We start with a nanobody set against a DUF6898 domain-containing protein from a Rhodospirillales bacterium. Every structure and binding effect here is computed, and none is measured.

The target sequence: MEYKNVKLRKVYFEFHQVGRARKCVAIDPITGREITMVCAPGYSVSALKKMAARKLAYVIWKDREKRRQT

The starting nanobody, numbered sequentially along its chain: QVQLQESGGGLVQAGGSLRLSCAASGRLSSNALMAWFRQTPGKEREFVAAIRLSSGTTLYADSVKGRLTISRGNAKNTVSLQMNVLKPDDTAVYYCAAAPGGPSSERKYWGQGTQVTVSS

The nanobody lies across the target's strands and adjoining loops. In CDR2, Arg52 forms salt bridges with target Glu14 and Glu34, while CDR3 follows the target from Pro29 to Glu34, largely through backbone hydrogen bonds. The framework joins in: Phe37 and Phe47 cover target Ile30, Tyr12 and Pro29, and Asp62 pairs with target Lys10. We compare each mutant with the baseline, the best design so far.

## Mutant 1: charges in CDR3

We begin with p.Gly102Glu/p.Arg107Ile/p.Lys108Glu. Gly102 makes a backbone hydrogen bond to target Glu34, Arg107 lies against target Arg67, and Lys108 bonds to the backbone of target Pro29 and Ile30.

This mutant is predicted to bind far worse, with no reliable placement on the target. An acid beside target Glu34 could be repelled, but the mutations cannot be judged separately.

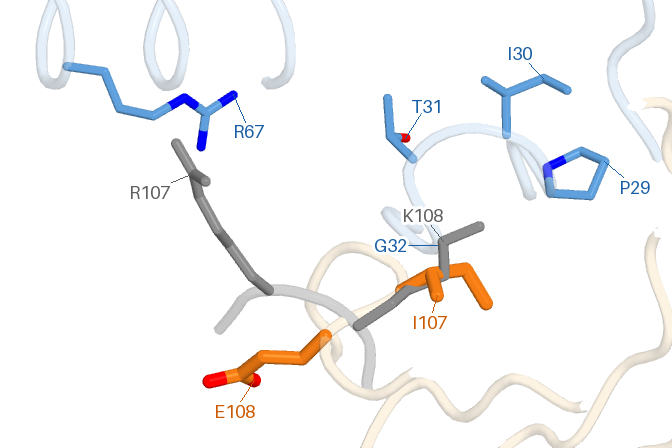
Here are p.Lys108Glu and p.Arg107Ile on the baseline pose near target Pro29 to Gly32 and Arg67, with old side chains gray, new ones orange and target residues blue. Dashes in these pictures mark polar contacts in a single prediction; only those that persist from model to model count as bonds in the text.

## Mutant 2: position 107

Next, p.Arg107Tyr replaces the arginine whose positive charge sits close to that of target Arg67.

The model finds this mutant more likely to bind, and it becomes the baseline. Tyr107 lies along target Pro29 to Gly32, hydrogen-bonding to the Pro29 backbone and pairing backbones with Thr31. Some contacts go, including the bond from the nanobody's Lys108 to target Pro29. Relieving repulsion and covering the loop with a ring probably outweigh those losses.

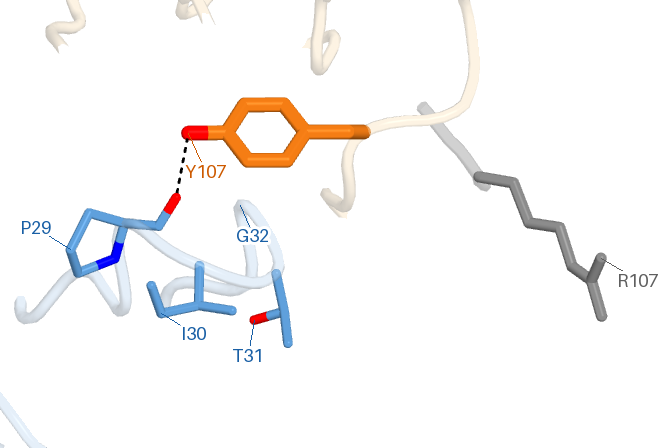
This view shows p.Arg107Tyr by target Pro29 to Gly32, with the old binder laid onto the new pose.

## Mutant 3: position 59

In CDR2, p.Leu59Met changes a residue resting on target Tyr12.

Predicted binding is about the same, so we keep leucine. The flexible methionine also reaches target Ile27 and Pro29, but more contact brings no clear benefit here.

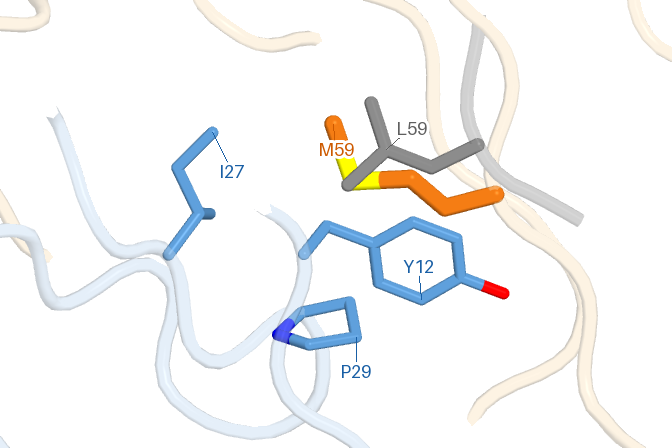
We see p.Leu59Met beside target Tyr12, Ile27 and Pro29.

## Mutant 4: CDR2 and CDR3

Now take p.Leu59Ala/p.Gly101Asp/p.Ser104Gly. Leu59 touches target Tyr12, Gly101 grazes target Glu34, and Ser104 bonds through its backbone to target Arg33.

By the model, binding is much less likely, and no dependable pose emerges. Lost hydrophobic cover, an acid near target Glu34 or a floppier loop could each contribute.

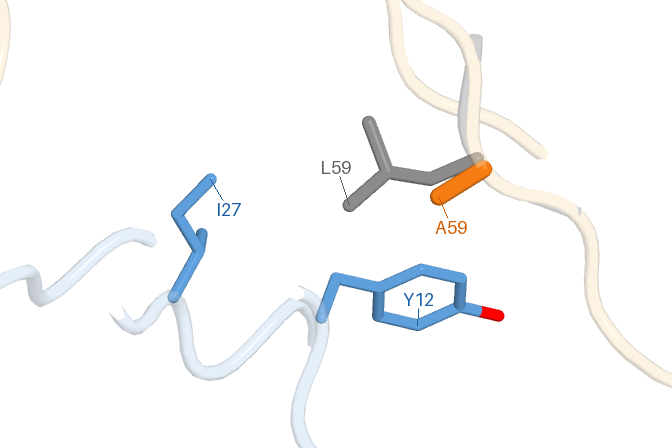
Here p.Leu59Ala is laid onto the baseline pose near target Tyr12 and Ile27.

## Mutant 5: position 104

With p.Ser104Asp, we alter only the serine whose backbone bonds to target Arg33.

Predicted binding is essentially unchanged, and the baseline stays. Aspartate keeps that bond, which plausibly depends little on the side chain, and forms no salt bridge with the arginine.

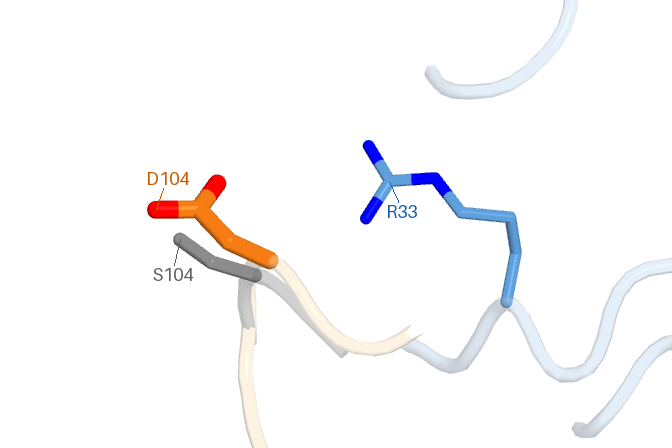
The close-up shows p.Ser104Asp next to target Arg33.

## Mutant 6: asparagine at 52

The mutation p.Arg52Asn replaces the CDR2 arginine that bridges target Glu14 and Glu34.

The mutant is predicted to bind far worse and has no trustworthy pose. Asparagine is short and neutral, so it presumably leaves both acids without their partner.

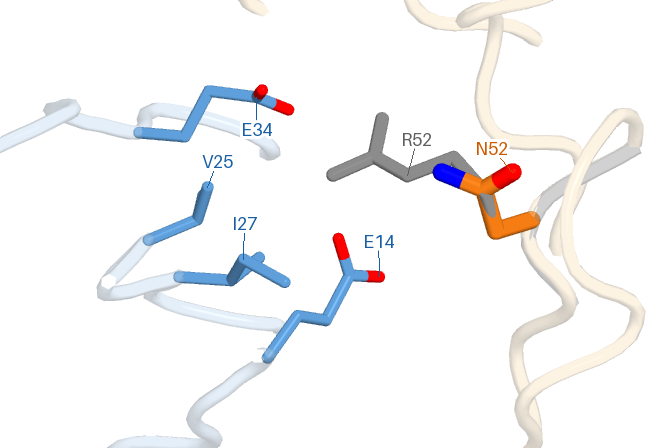
Here p.Arg52Asn sits on the baseline pose among target Glu14, Val25, Ile27 and Glu34.

## Mutant 7: lysine at 52

What about p.Arg52Lys, which keeps a positive charge between those same target glutamates?

It too is far less likely to bind, by the model. Lysine pairs with target Glu34 but not Glu14, and several CDR3 contacts with target Arg33 and Glu34 disappear. Arginine's broad guanidinium group can apparently span acids that lysine's compact amine cannot.

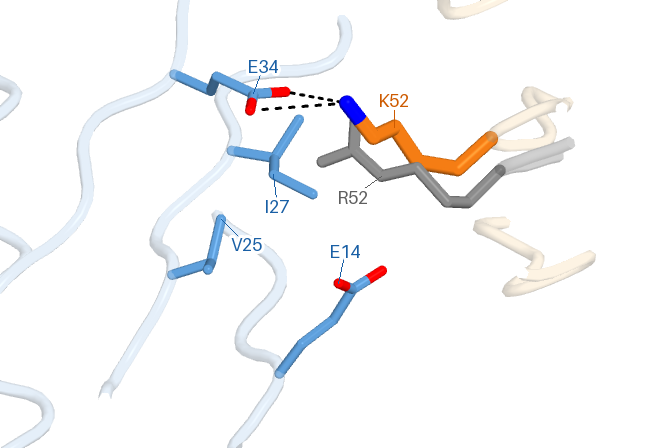
We see p.Arg52Lys with target Glu14, Val25, Ile27 and Glu34.

## Mutant 8: positions 105 to 107

Consider p.Ser105Tyr/p.Glu106Val/p.Tyr107Ser. Ser105 rests against target Glu34. Glu106 touches target Arg33 and pairs with Arg67, though near the like-charged Asp63, and Tyr107 covers the target's Pro29 loop.

Predicted binding is much worse, and the model cannot place the nanobody with confidence. Losing the ring at 107 is a likely contributor, although crowding at 105 or the lost salt bridge could also matter.

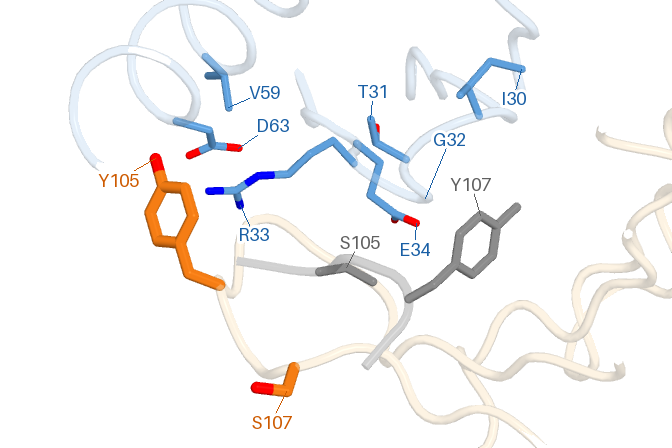
Here p.Ser105Tyr and p.Tyr107Ser are laid onto the baseline pose near target Ile30 to Glu34, Val59 and Asp63.

## Mutant 9: positions 52, 59 and 105

In p.Arg52Ile/p.Leu59Trp/p.Ser105Tyr, we change the arginine between the target's glutamates, the leucine on target Tyr12 and the serine against target Glu34.

This combination is predicted to bind far worse, without a settled pose. Removing Arg52 may be explanation enough, so we learn little about either new ring.

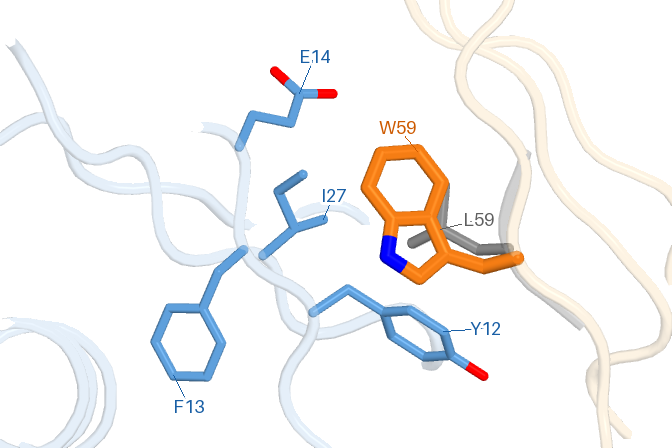
This is p.Leu59Trp on the baseline pose, by target Tyr12, Phe13, Glu14 and Ile27.

## Mutant 10: threonine at 52

With p.Arg52Thr, a small hydroxyl-bearing residue replaces the partner of target Glu14 and Glu34.

The model rates binding much less likely and finds no convincing arrangement. Like asparagine, threonine probably lacks both the reach and the charge.

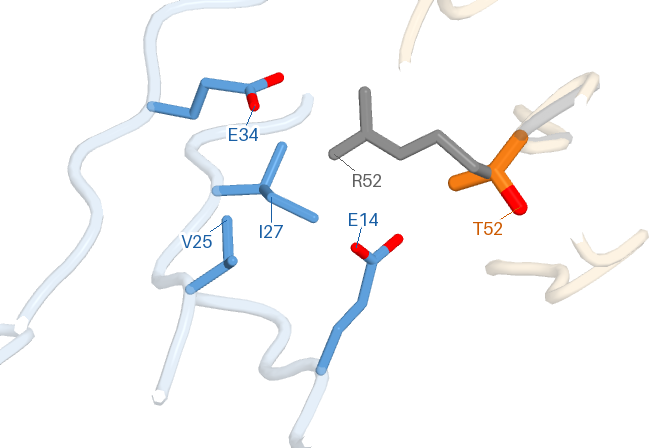
Here p.Arg52Thr is placed on the baseline pose among target Glu14, Val25, Ile27 and Glu34.

## Mutant 11: small aliphatic side chains

Next comes p.Leu59Val/p.Gly102Ala/p.Ser104Ala. Leu59 contacts target Tyr12, while Gly102 and Ser104 make backbone hydrogen bonds to target Glu34 and Arg33, respectively.

The mutant is predicted to bind worse. Val59 touches target Lys10, Tyr12 and Pro29, but both alanines lose their hydrogen bonds and only brush the target. CDR3 may be sitting less snugly, though no single mutation can be blamed.

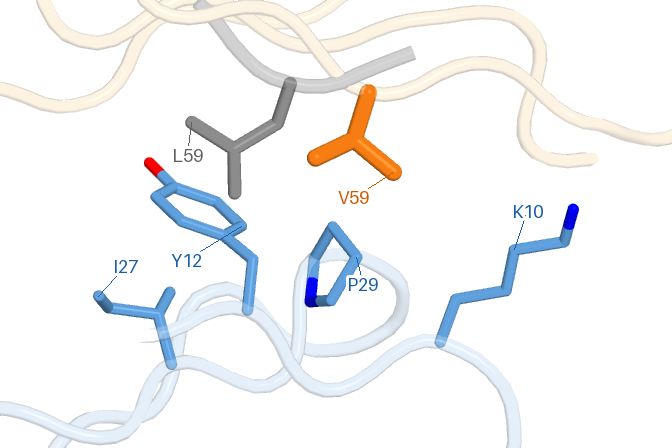
The view shows p.Leu59Val with target Lys10, Tyr12, Ile27 and Pro29.

## Mutant 12: positions 57, 59 and 106

Now we try p.Thr57His/p.Leu59Met/p.Glu106Tyr. In CDR2, Thr57 only skims target Glu14, and Leu59 rests on target Tyr12. In CDR3, Glu106 touches target Arg33, between an attraction to Arg67 and a repulsion from Asp63.

This mutant is predicted to bind better, and all three mutations enter the baseline. His57 lies against target Tyr12 and Glu14, hydrogen-bonding to the latter, and Met59 spreads over target Tyr12, Ile27 and Pro29. Tyr106 stays on target Arg33 while shedding both charge interactions. Since methionine alone made no clear difference, the gain may come from histidine, tyrosine or the combination.

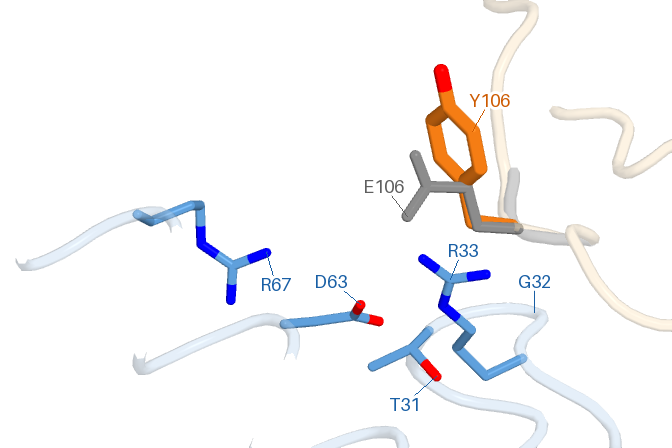
We see p.Glu106Tyr near target Thr31, Gly32, Arg33, Asp63 and Arg67.

## Mutant 13: positions 101, 103 and 104

Take p.Gly101Pro/p.Pro103Glu/p.Ser104Asp. Gly101 lightly touches target Glu34, Pro103 grazes target Arg33 and Glu34, and Ser104 has its backbone bond to target Arg33.

The model sees about the same chance of binding, so the baseline stands. Pro101 and Glu103 remain marginal, and Asp104 has no persistent contact. The nanobody's Ser105 trades its bond to target Gly32 for new ones to Arg33 and Glu34, which may compensate.

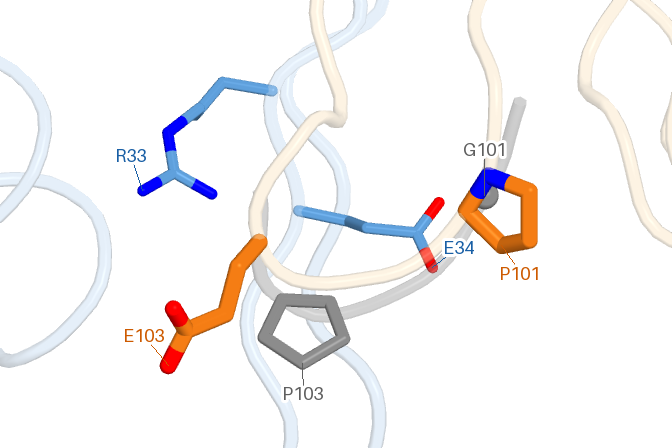
Here are p.Pro103Glu and p.Gly101Pro beside target Arg33 and Glu34.

## Mutant 14: leucine at 107

The mutation p.Tyr107Leu replaces the ring lying along target Pro29 to Gly32.

Predicted binding gets worse. Leucine keeps the backbone pairing with target Thr31 and still touches Thr31 and Gly32, but it loses Pro29 and Ile30. Hydrophobicity alone seems insufficient without tyrosine's reach and hydrogen bonding.

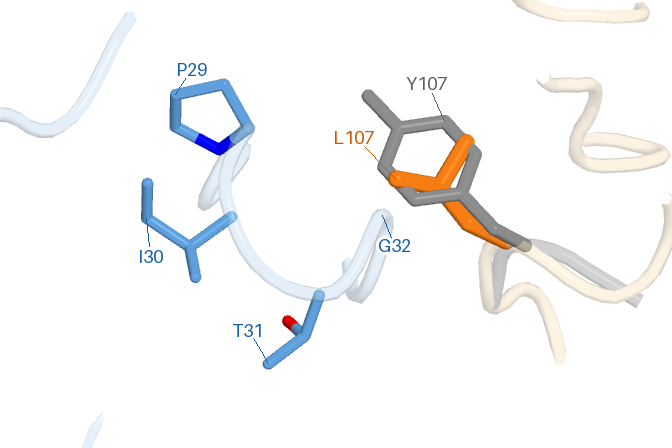
This close-up shows p.Tyr107Leu against target Pro29 to Gly32.

## Mutant 15: positions 104 to 106

Here we have p.Ser104Pro/p.Ser105Thr/p.Tyr106Trp. All three original residues contact target Arg33, and Ser105 also bonds to the target's Gly32 backbone and touches Glu34.

The prediction is roughly level, and we retain the baseline. Pro104 loses steady contact, Trp106 only brushes the target, and the bond from the nanobody's Gly102 to target Glu34 goes. Thr105 hydrogen-bonds to target Arg33 and the Glu34 backbone, perhaps offsetting this.

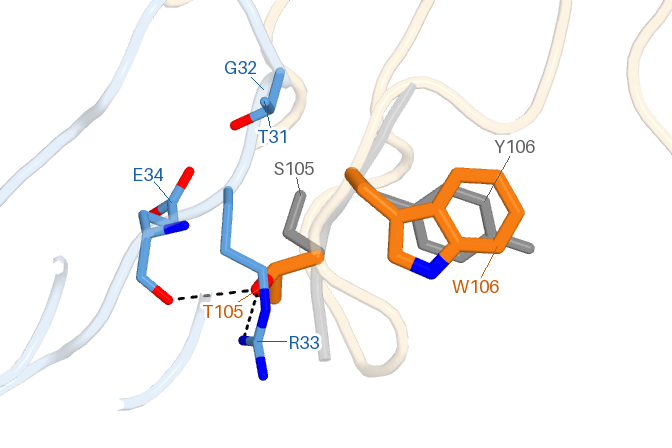
We see p.Ser105Thr and p.Tyr106Trp along target Thr31 to Glu34.

## Mutant 16: position 52 beside histidine

We return to p.Arg52Lys, now with His57 sharing target Glu14 while Arg52 bridges it to Glu34.

This mutant is less likely to bind, by the model. Lysine touches target Ile27 and pairs only with Glu34. His57 also loses target Glu14, and Met59 loses target Ile27, suggesting that arginine helps position its neighbors.

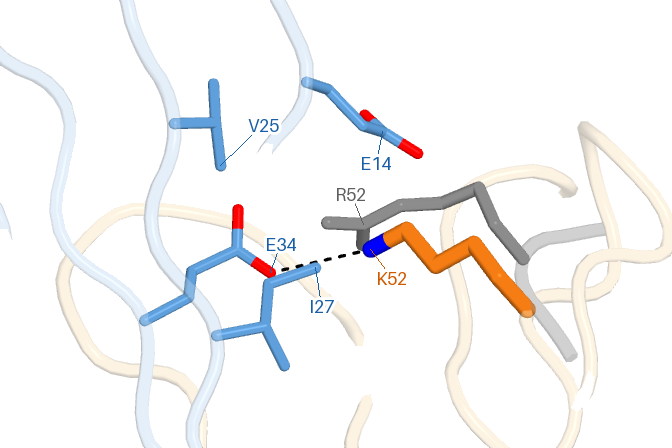
Here p.Arg52Lys is shown with target Glu14, Val25, Ile27 and Glu34.

## What this target wants

The best design is mutant 12, carrying p.Thr57His/p.Leu59Met/p.Glu106Tyr/p.Arg107Tyr. It is predicted to bind far better than the start, with moderate confidence in the modelled interface.

Its sequence: QVQLQESGGGLVQAGGSLRLSCAASGRLSSNALMAWFRQTPGKEREFVAAIRLSSGHTMYADSVKGRLTISRGNAKNTVSLQMNVLKPDDTAVYYCAAAPGGPSSYYKYWGQGTQVTVSS

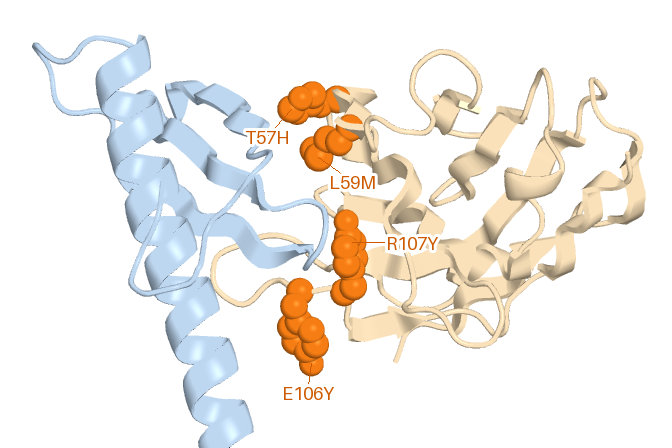
The whole final complex has the target in pale blue, the nanobody in pale orange and the side chains that differ from the start as orange spheres.

The predictions favor two anchors: arginine at 52, spanning target Glu14 and Glu34, and tyrosine at 107, covering target Pro29 to Gly32. Around them, they favor histidine at 57 on target Glu14, methionine at 59 over target Tyr12, Ile27 and Pro29, and an aromatic at 106 by target Arg33, though these are supported as a set. The framework's Phe37, Phe47, Tyr60 and Asp62 contribute contacts but are never varied.

The predictions tolerate several changes at 101 and 103 to 106, apparently as long as CDR3 keeps hydrogen bonds to target Arg33 and Glu34. They argue against replacing Arg52, even with lysine, and against an aliphatic side chain or a return to arginine at 107. With less certainty, since these come only in combinations, they also disfavor replacing Gly102, placing an acid beside target Glu34 or putting a bulky ring at 105.